Side-chain substitutions in an antibody Fv modelled against a firefly E3 ubiquitin-protein ligase

An exposed carboxylate is well solvated, so a binder that covers one must replace the water it displaces with polar partners. The site considered here, on an E3 ubiquitin-protein ligase from Lampyridae, posed this problem on a surface of loops and helix where acidic residues lay close to aromatic ones. None of the binders was made or assayed, and all structures and binding effects are computational predictions.

Target sequence: MVSIKCKRCRNSILGNGECATLINAHGVKGSNEPQSCSSILEENLFYIDEEQLPDWIHSIVVDAHWSKGKLNCPHCKARIGSFDFVSGVKCACDEYILPPVHIINSKVDIIRL

Starting Fv: VH: DVQLQESGPGLVKPSQSLSLTCTVTGYSITSPSSWNWIRQFPGNKLEWMGYIRGSGLTYYNPSLKSRISITRDTSKNQFFLQLNSVTTEDTATYYCAITVNSDFYWGQGTLVTVSA VL: DIVLTQSPTIMSVSPGEKVTLTCSASSSFSSSKLYWYQQKPGSSPKVWIYSASKLASGVPARFSGSGSGTSYSLTISSMEAEDAASYFCLQRIREPYTFGGGTKLELK

Here is the predicted structure of the unmutated complex.
Amino acid sequence: MVSIKCKRCRNSILGNGECATLINAHGVKGSNEPQSCSSILEENLFYIDEEQLPDWIHSIVVDAHWSKGKLNCPHCKARIGSFDFVSGVKCACDEYILPPVHIINSKVDIIRL
Amino acid sequence: DVQLQESGPGLVKPSQSLSLTCTVTGYSITSPSSWNWIRQFPGNKLEWMGYIRGSGLTYYNPSLKSRISITRDTSKNQFFLQLNSVTTEDTATYYCAITVNSDFYWGQGTLVTVSA
Amino acid sequence: DIVLTQSPTIMSVSPGEKVTLTCSASSSFSSSKLYWYQQKPGSSPKVWIYSASKLASGVPARFSGSGSGTSYSLTISSMEAEDAASYFCLQRIREPYTFGGGTKLELK
């Protein structure tokens, strides 16, 4: 479980008392023993479990009809991520479709709880 | 350790409302999760009806339009289904289910028959 | 909506034979949100396979799952009598969540 803050404005991008569950590029929570897929090893992006989306992200995704779009900080509007439910981009090992919702690591601070 | 129990009337007349309760033990209804209603028709077809999140946000299957309402009572660790204006096509076994660590945990199911 | 199609509706298999059940999706989605459920008469569905290929706790090793995109399968390497049940696929990538129509697996 993590909390996430926008680097530009320092506000949490989650609601009061909320935390997020991060998943890897294969859609798995936590660590897995053998990892050779570079999509997992290179973590420029963090993925959010799409069944546990923050309410404001879920609302944006619903309004976009599960297509694709950008995620901006709800406070200062800095670009912090994106979503893509339609392209079906595979991970580097070609065995999994990347999770549809990601946050750009360089745009946020992750606080482990 | 998570257990779900459906309860409510087993027989409802057409045009009335169907109301069911899911009582949850071993997990708090305010936890980050999805609290779902699912039904299984005669002939075994399954339909996801909708959910309420721990935040109170609801989402409903468009097939049910404005007939459905899902609510909760956090003090009793319960969530509820209301389905208005029922017809015989709403006869089904109704399950409640929650998501824990990417799994659905299902209740035992309760049959609701809609008949004059 | 993502439509899941399972074929066949009923399959009869002799003990010891290999079984393959299929689930086809109307659009591609993340395999992390593809589930298989087993249901026996009188019981609620039980998760059998999650993330398309991961066995749920207590599921015998003769079961496996595979697939990605729009094509998924559940395989039993050697049919046992206790495997006779209905099997459903489910996607939870986006609302509305949708189930396949199910395959009833029977022992010959």
């Amino acid at each position: 479980m993590v909390s996430i803050k926008c680097k530009r404005c320092r506000n949490s991008i989650l609601g009061n008392g909320e935390c997020a569950t991060l998943i890897n590029a294969h859609g798995v929570k936590g660590s897995n023993e053998p990892q050779s897929c570079s999509s997992i090893l290179e973590e420029n992006l963090f993925y959010i479990d799409e069944e546990q989306l923050p309410d404001w992200i879920h609302s944006i995704v619903v309004d976009a009809h599960w297509s694709k779009g950008k995620l901006n900080c709800p406070h200062c509007k800095a670009r912090i991520g994106s979503f893509d439910f339609v392209s079906g981009v595979k991970c580097a090992c070609d065995e999994y479709i990347l999770p549809p919702v990601h946050i750009i690591n360089s745009k946020v601070d992750i606080i482990r709880l | 350790d998570v257990q779900l129990q459906e309860s409510g009337p087993g027989l409802v007349k057409p045009s009335q409302s169907l109301s069911l309760t899911c009582t949850v033990t071993g997990y708090s209804i305010t936890s980050p999760s999805s609290w779902n209603w699912i039904r299984q028709f005669p002939g075994n077809k399954l339909e996801w009806m909708g959910y309420i999140r721990g935040s109170g946000l609801t989402y409903y299957n468009p097939s049910l339009k404005s007939r459905i309402s899902i609510t909760r009572d956090t003090s009793k660790n319960q969530f509820f289904l209301q389905l208005n204006s029922v017809t015989t096509e709403d006869t089904a076994t109704y399950y409640c289910a929650i998501t824990v660590n990417s799994d659905f945990y299902w209740g035992q199911g309760t049959l609701v028959t809609v008949s004059a | 909506d993502i439509v899941l199609t399972q074929s066949p509706t009923i399959m009869s298999v002799s003990p010891g034979e290999k079984v393959t059940l299929t689930c086809s999706a109307s659009s591609s989605f993340s395999s992390s949100k593809l589930y298989w459920y087993q249901q026996k008469p009188g019981s609620s569905p039980k998760v059998w396979i999650y993330s398309a290929s991961k066995l749920a706790s207590g599921v015998p090793a003769r079961f496996s799952g595979s697939g990605s995109g729009t094509s998924y399968s559940l395989t039993i390497s050697s049919m046992e009598a206790e495997d006779a049940a209905s099997y459903f696929c489910l996607q939870r990538i986006r609302e509305p969540y949708t189930f396949g129509g199910g395959t009833k697996l029977e022992l010959k």

Heavy-chain and light-chain residues carry the prefixes H: and L:, whereas target residues have none, so H58 is a target histidine. Numbering is sequential along each chain. Each step was compared with the parent, the best design up to that point.

In the starting model, H:R53 and H:S55 of CDR-H2 engaged D55, while L:K33 of CDR-L1 formed salt bridges with D49 and E51. CDR-L3 extended across E50, E51, H58, W66, F85 and P100.

Step 1. The substitutions L to T at position H:57 and R to S at position L:92 were predicted to be damaging. In the parent, the CDR-H2 leucine rested against D55 and the CDR-L3 arginine formed a salt bridge with E51. The variant could not be placed reliably on the target. Leaving E51 without this cationic partner was a plausible cause, although the substitutions were not separated.

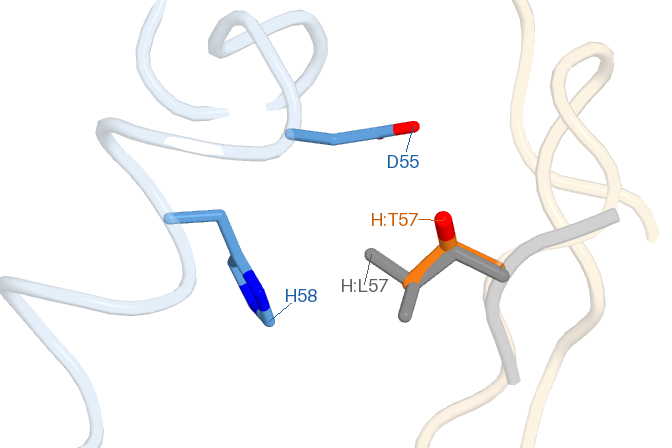
L to T at position H:57 near D55 and H58, overlaid on the parent's pose, with the old side chain gray, the new one orange and target residues blue. Dashes in these pictures mark polar contacts in a single prediction; the discussion ignores those that don't recur across predictions.

Step 2. With S to G at position L:28, the modelled interaction was essentially unchanged. This CDR-L1 serine had only grazed I97, and glycine made no persistent contact, suggesting that the hydroxyl contributed little. The parent was retained.

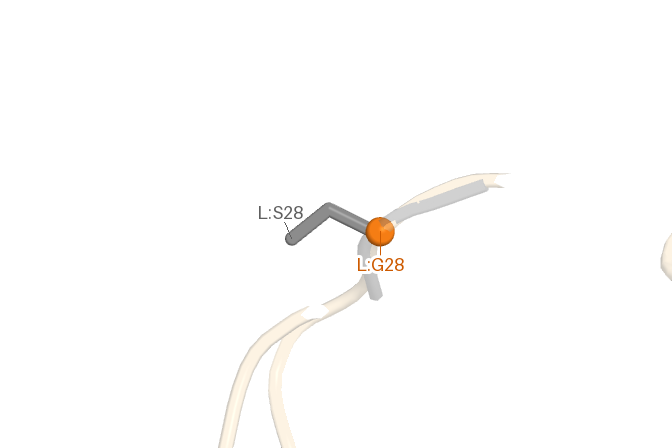
S to G at position L:28, with the parent overlaid on the variant's pose and no target residue near enough to draw.

Step 3. Substituting I to K at position L:93 weakened the modelled interaction. The CDR-L3 isoleucine had lain against E50, F85 and P100, whereas the lysine variant had no dependable binding mode. Despite the nearby glutamate, the phenylalanine and proline rings probably made this a poor place for a charge.

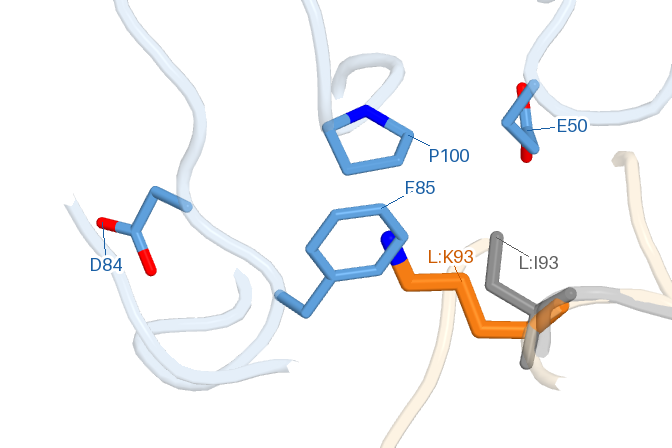
I to K at position L:93, overlaid on the parent's pose near E50, D84, F85 and P100.

Step 4. Y to K at position H:51, in CDR-H2, was predicted to be damaging. The tyrosine had been in marginal contact with H58, and with lysine the placement of the Fv became uncertain. So slight a contact hardly explained the result; the new charge may have been poorly accommodated.

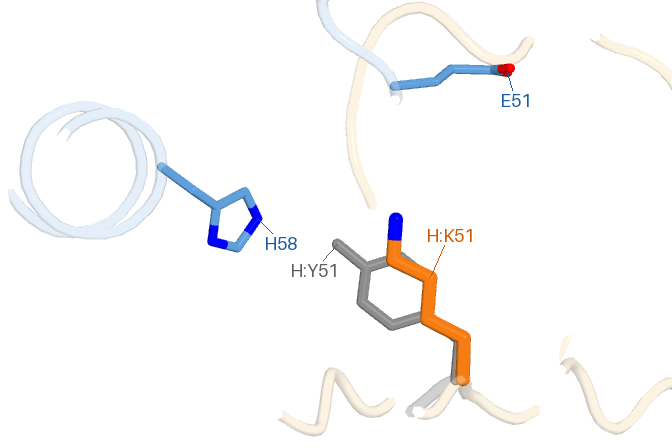
Y to K at position H:51, overlaid on the parent's pose near E51 and H58.

Step 5. The modelled interaction became stronger with Y to L at position H:51, and this variant became the parent. Leucine itself made no lasting target contact, but its neighbours rearranged. H:R53 gave up its D55 salt bridge and its contact with H58, instead hydrogen-bonding to the E51 backbone and lying against Q52. H:Y59 replaced H:S55 as a hydrogen-bond partner of D55. The benefit therefore appeared indirect, perhaps because a smaller, uncharged side chain let the loop settle differently.

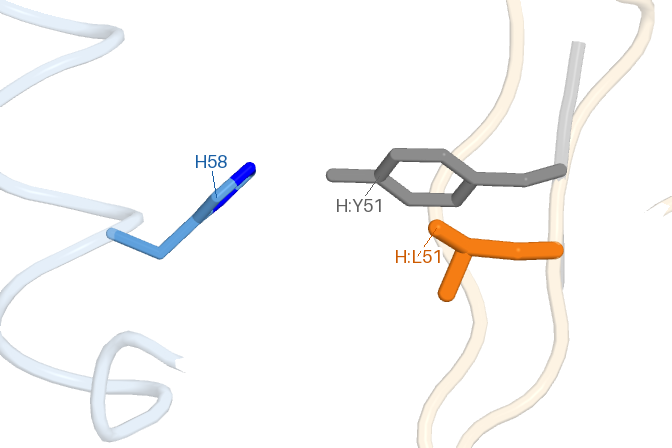
Y to L at position H:51, shown with H58.

Step 6. Together, P to R at position H:32, S to G at position L:30 and E to I at position L:95 made the modelled interaction much weaker. The CDR-H1 proline had touched M1, the CDR-L1 serine had brushed I97, and the CDR-L3 glutamate had hydrogen-bonded to H58 while lying against W66. No credible complex emerged. Isoleucine could not have kept the side-chain hydrogen bond, but its share of the loss was unresolved.

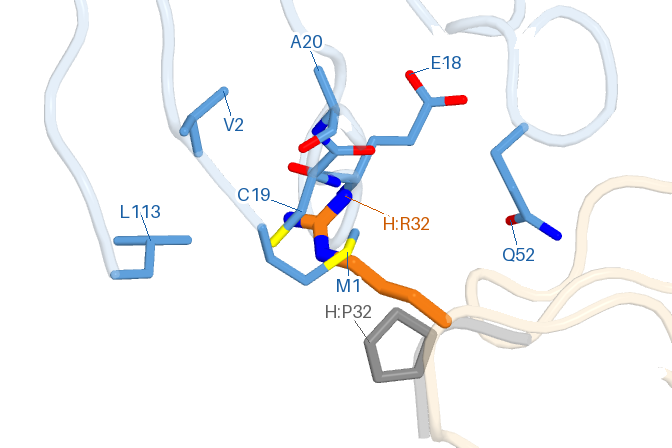
P to R at position H:32, overlaid on the parent's pose near M1, E18, C19 and Q52.

Step 7. R to Q at position H:53, combined with S to V at position H:102, was predicted to be severely damaging. The arginine had hydrogen-bonded to the backbone of E51 and L53, and the CDR-H3 serine had lightly touched E51. The variant found no well-defined position on the target. Glutamine lacks arginine's reach and charge, and valine has no hydroxyl, so either may have suited this polar loop poorly.

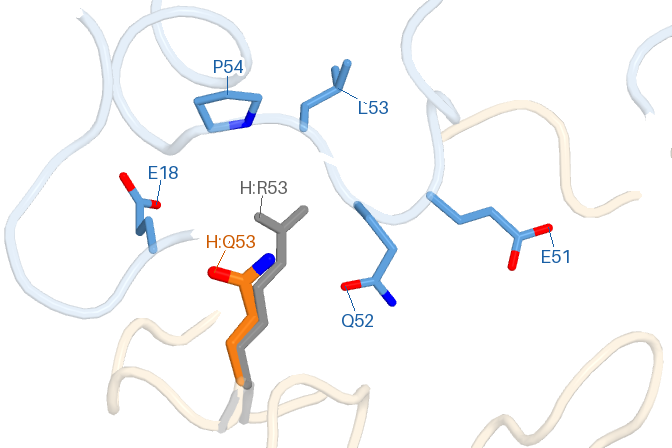
R to Q at position H:53, overlaid on the parent's pose near E51, Q52 and L53.

Step 8. A far weaker modelled interaction followed S to A at position H:33, I to V at position L:93 and R to L at position L:94. In the parent, these residues had skimmed Q52 and rested on F85 and W66, respectively; the variant's contacts could not be established. Arginine can lie favourably along an indole ring, and leucine may have been a poor replacement, but no substitution was isolated here.

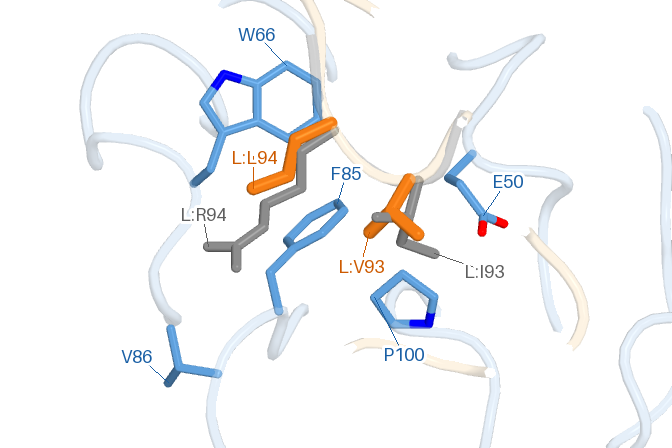
I to V at position L:93 and R to L at position L:94, overlaid on the parent's pose near E50, W66 and F85.

Step 9. L to R at position H:57, S to G at position L:30 and K to Y at position L:54 were predicted to be strongly advantageous, and all were carried forward. The Fv shifted on the target. H:R57 hydrogen-bonded to S59, where leucine had rested on D55, and L:G30 lightly touched F85, L98 and P100 as well as I97. In CDR-L2, where lysine had made no stable contact, L:Y54 hydrogen-bonded to H26 and set its ring against V28 and Y96, a fit suited to its mixed polar and aromatic character. H:R53 and H:S55 returned to D55, and H:Y59 moved its hydrogen bond to H58. The gain could not be assigned to one substitution.

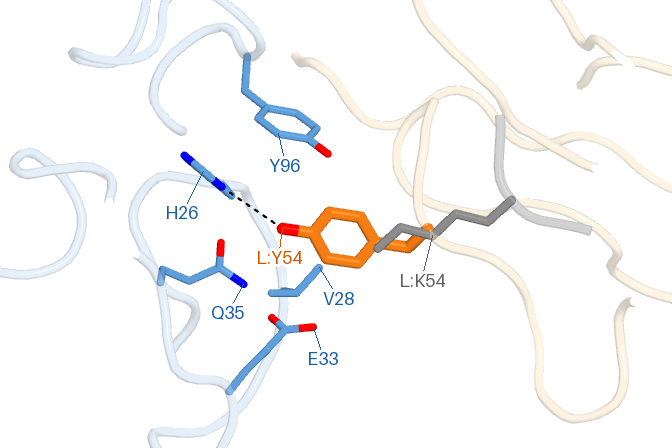
K to Y at position L:54, shown with H26, V28 and Y96.

Step 10. The modelled interaction weakened sharply with R to T at position H:53 and N to Y at position H:101. The arginine had linked D55, H58 and the L53 backbone. The CDR-H3 asparagine had touched M1 and hydrogen-bonded to T21 and, through its backbone, to K29. The variant lacked a trustworthy binding mode. Threonine could not supply the salt bridge, and tyrosine may have been too bulky.

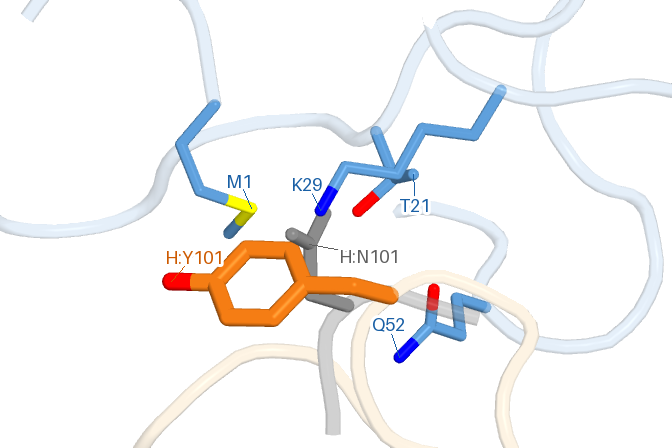
N to Y at position H:101, shown with M1, T21, K29 and Q52.

Step 11. P to K at position H:32, R to L at position H:57 and Y to K at position L:54 were predicted to be tolerated, and the parent was kept. H:K32 lay against M1 and C19, replacing the proline's contacts with E18 and Q52. The reversions removed the hydrogen bonds to S59 and H26 and the tyrosine's packing, while H:L57 returned to D55. Elsewhere, L:S53 lost a hydrogen bond to Y96, and L:R94 gained one to the F85 backbone. Either the new contacts compensated, or the retained L:G30 accounted for more of step 9 than its light contacts suggested.

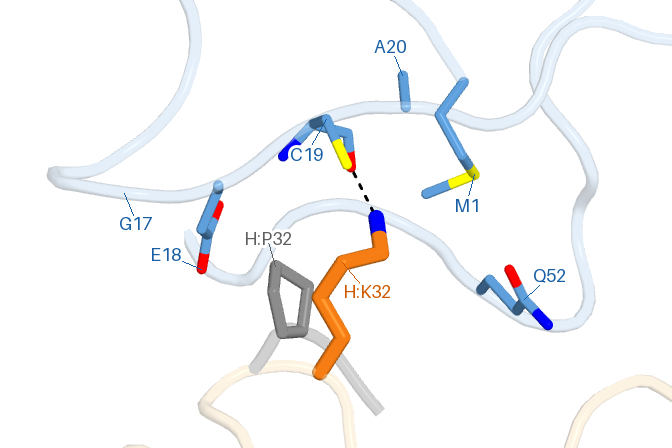
P to K at position H:32, shown with M1, E18, C19 and Q52.

Step 12. N to T at position H:101 with D to A at position H:103 was predicted to be highly damaging. Neither new CDR-H3 residue held a target contact, so the asparagine's hydrogen bonds and the aspartate's salt bridge with K29 disappeared. Hydrogen bonds from L:S32 to the I97 backbone and from L:S53 to Y96 were also lost, suggesting that this loop helped to position the light chain.

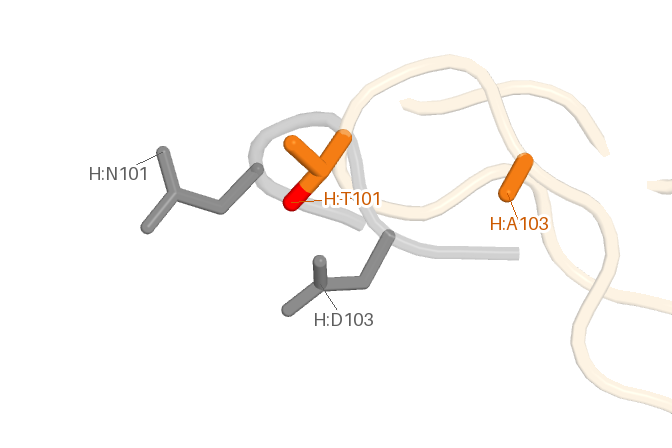
N to T at position H:101 and D to A at position H:103, with the parent overlaid on the variant's pose and no target residue near enough to draw.

Step 13. On its own, I to V at position L:93 was predicted to be tolerated. Valine kept the contacts with E50 and F85 and lost that with E51, so a smaller nonpolar side chain apparently sufficed. This pointed to the other substitutions in step 8, although that parent differed. The variant was not adopted.

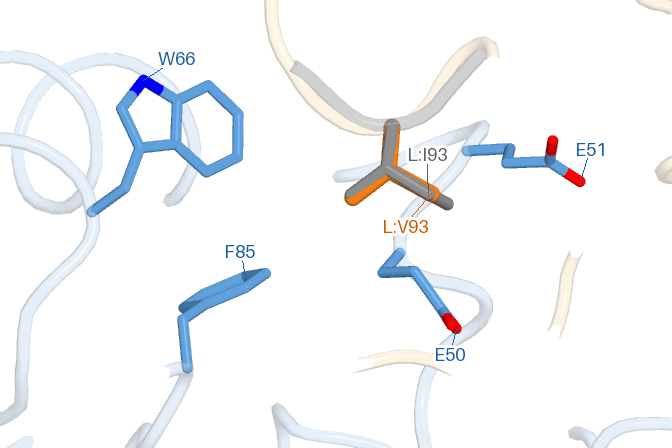
I to V at position L:93, shown with E50, E51, W66 and F85.

Step 14. Pairing T to L at position H:99 with I to V at position L:93 strengthened the modelled interaction and gave a new parent. The CDR-H3 threonine had scarcely reached Q52, whereas leucine lay against both E51 and Q52, presumably along their aliphatic portions. L:V93 now rested on F85 alone. Since valine by itself had been neutral, the leucine was the likely source of the gain.

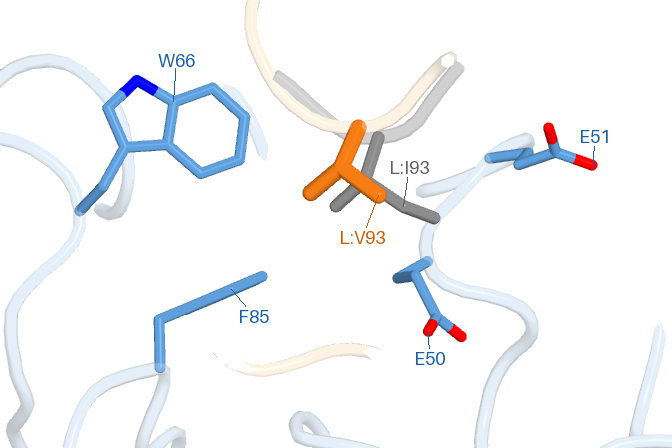
I to V at position L:93, shown with E50, E51, W66 and F85.

Step 15. S to D at position L:31 and S to P at position L:32 were predicted to be very damaging. L:S31 had hydrogen-bonded to E50, while L:S32 had no consistent contact in this parent. The variant could not be located on the target with any certainty. Aspartate probably repelled E50, and proline may have distorted CDR-L1.

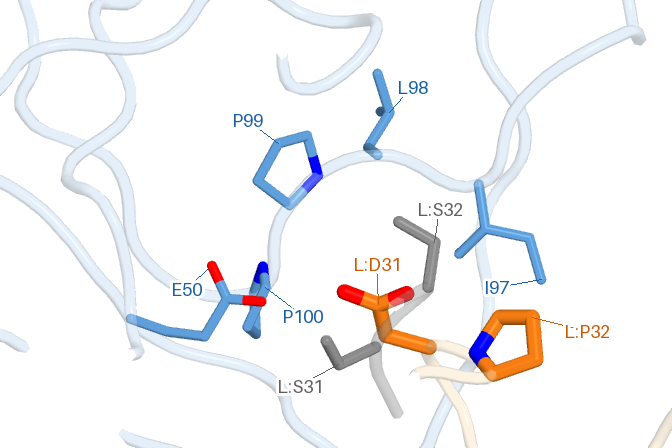
S to D at position L:31 and S to P at position L:32, overlaid on the parent's pose near E50, I97 and P100.

The best design came from step 14. It carried H:L51, H:R57, H:L99, L:G30, L:Y54 and L:V93, and its confidently modelled interaction was predicted to be far stronger than that of the starting Fv.

Final Fv: VH: DVQLQESGPGLVKPSQSLSLTCTVTGYSITSPSSWNWIRQFPGNKLEWMGLIRGSGRTYYNPSLKSRISITRDTSKNQFFLQLNSVTTEDTATYYCAILVNSDFYWGQGTLVTVSA VL: DIVLTQSPTIMSVSPGEKVTLTCSASSSFGSSKLYWYQQKPGSSPKVWIYSASYLASGVPARFSGSGSGTSYSLTISSMEAEDAASYFCLQRVREPYTFGGGTKLELK

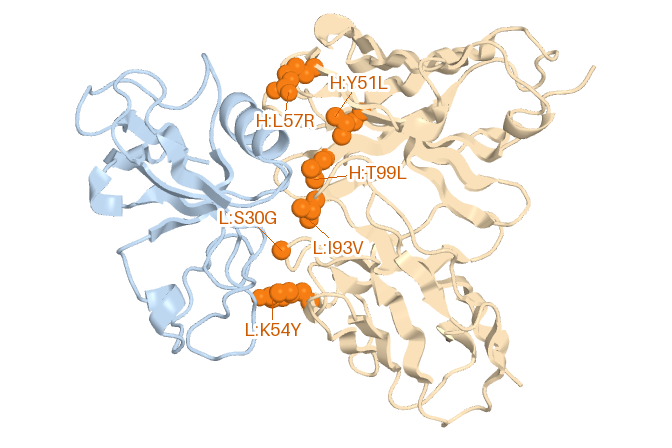
The whole final complex, with the target pale blue, the binder pale orange and side chains differing from the start as orange spheres.

The predictions favoured meeting the target's acids with cations and hydroxyls: L:K33 and H:S102 at D49, L:S31 at E50, L:R92 and L:Y35 at E51, and H:R53 and H:S55 at D55. H58 took hydrogen bonds from H:Y59 and L:E95, and L:R94 covered W66. Aliphatic side chains were favoured at L:93 against F85, at H:99 against E51 and Q52, and at H:51 for an apparently indirect role. H:R57 and L:Y54 added contacts but did not appear indispensable.

The predictions disfavoured lysine at H:51 or L:93. On the less direct evidence of combined substitutions, they also argued against removing the arginines at H:53, L:92 or L:94, replacing L:E95 or the polar CDR-H3 residues facing K29, and placing an acid or proline in CDR-L1 beside E50.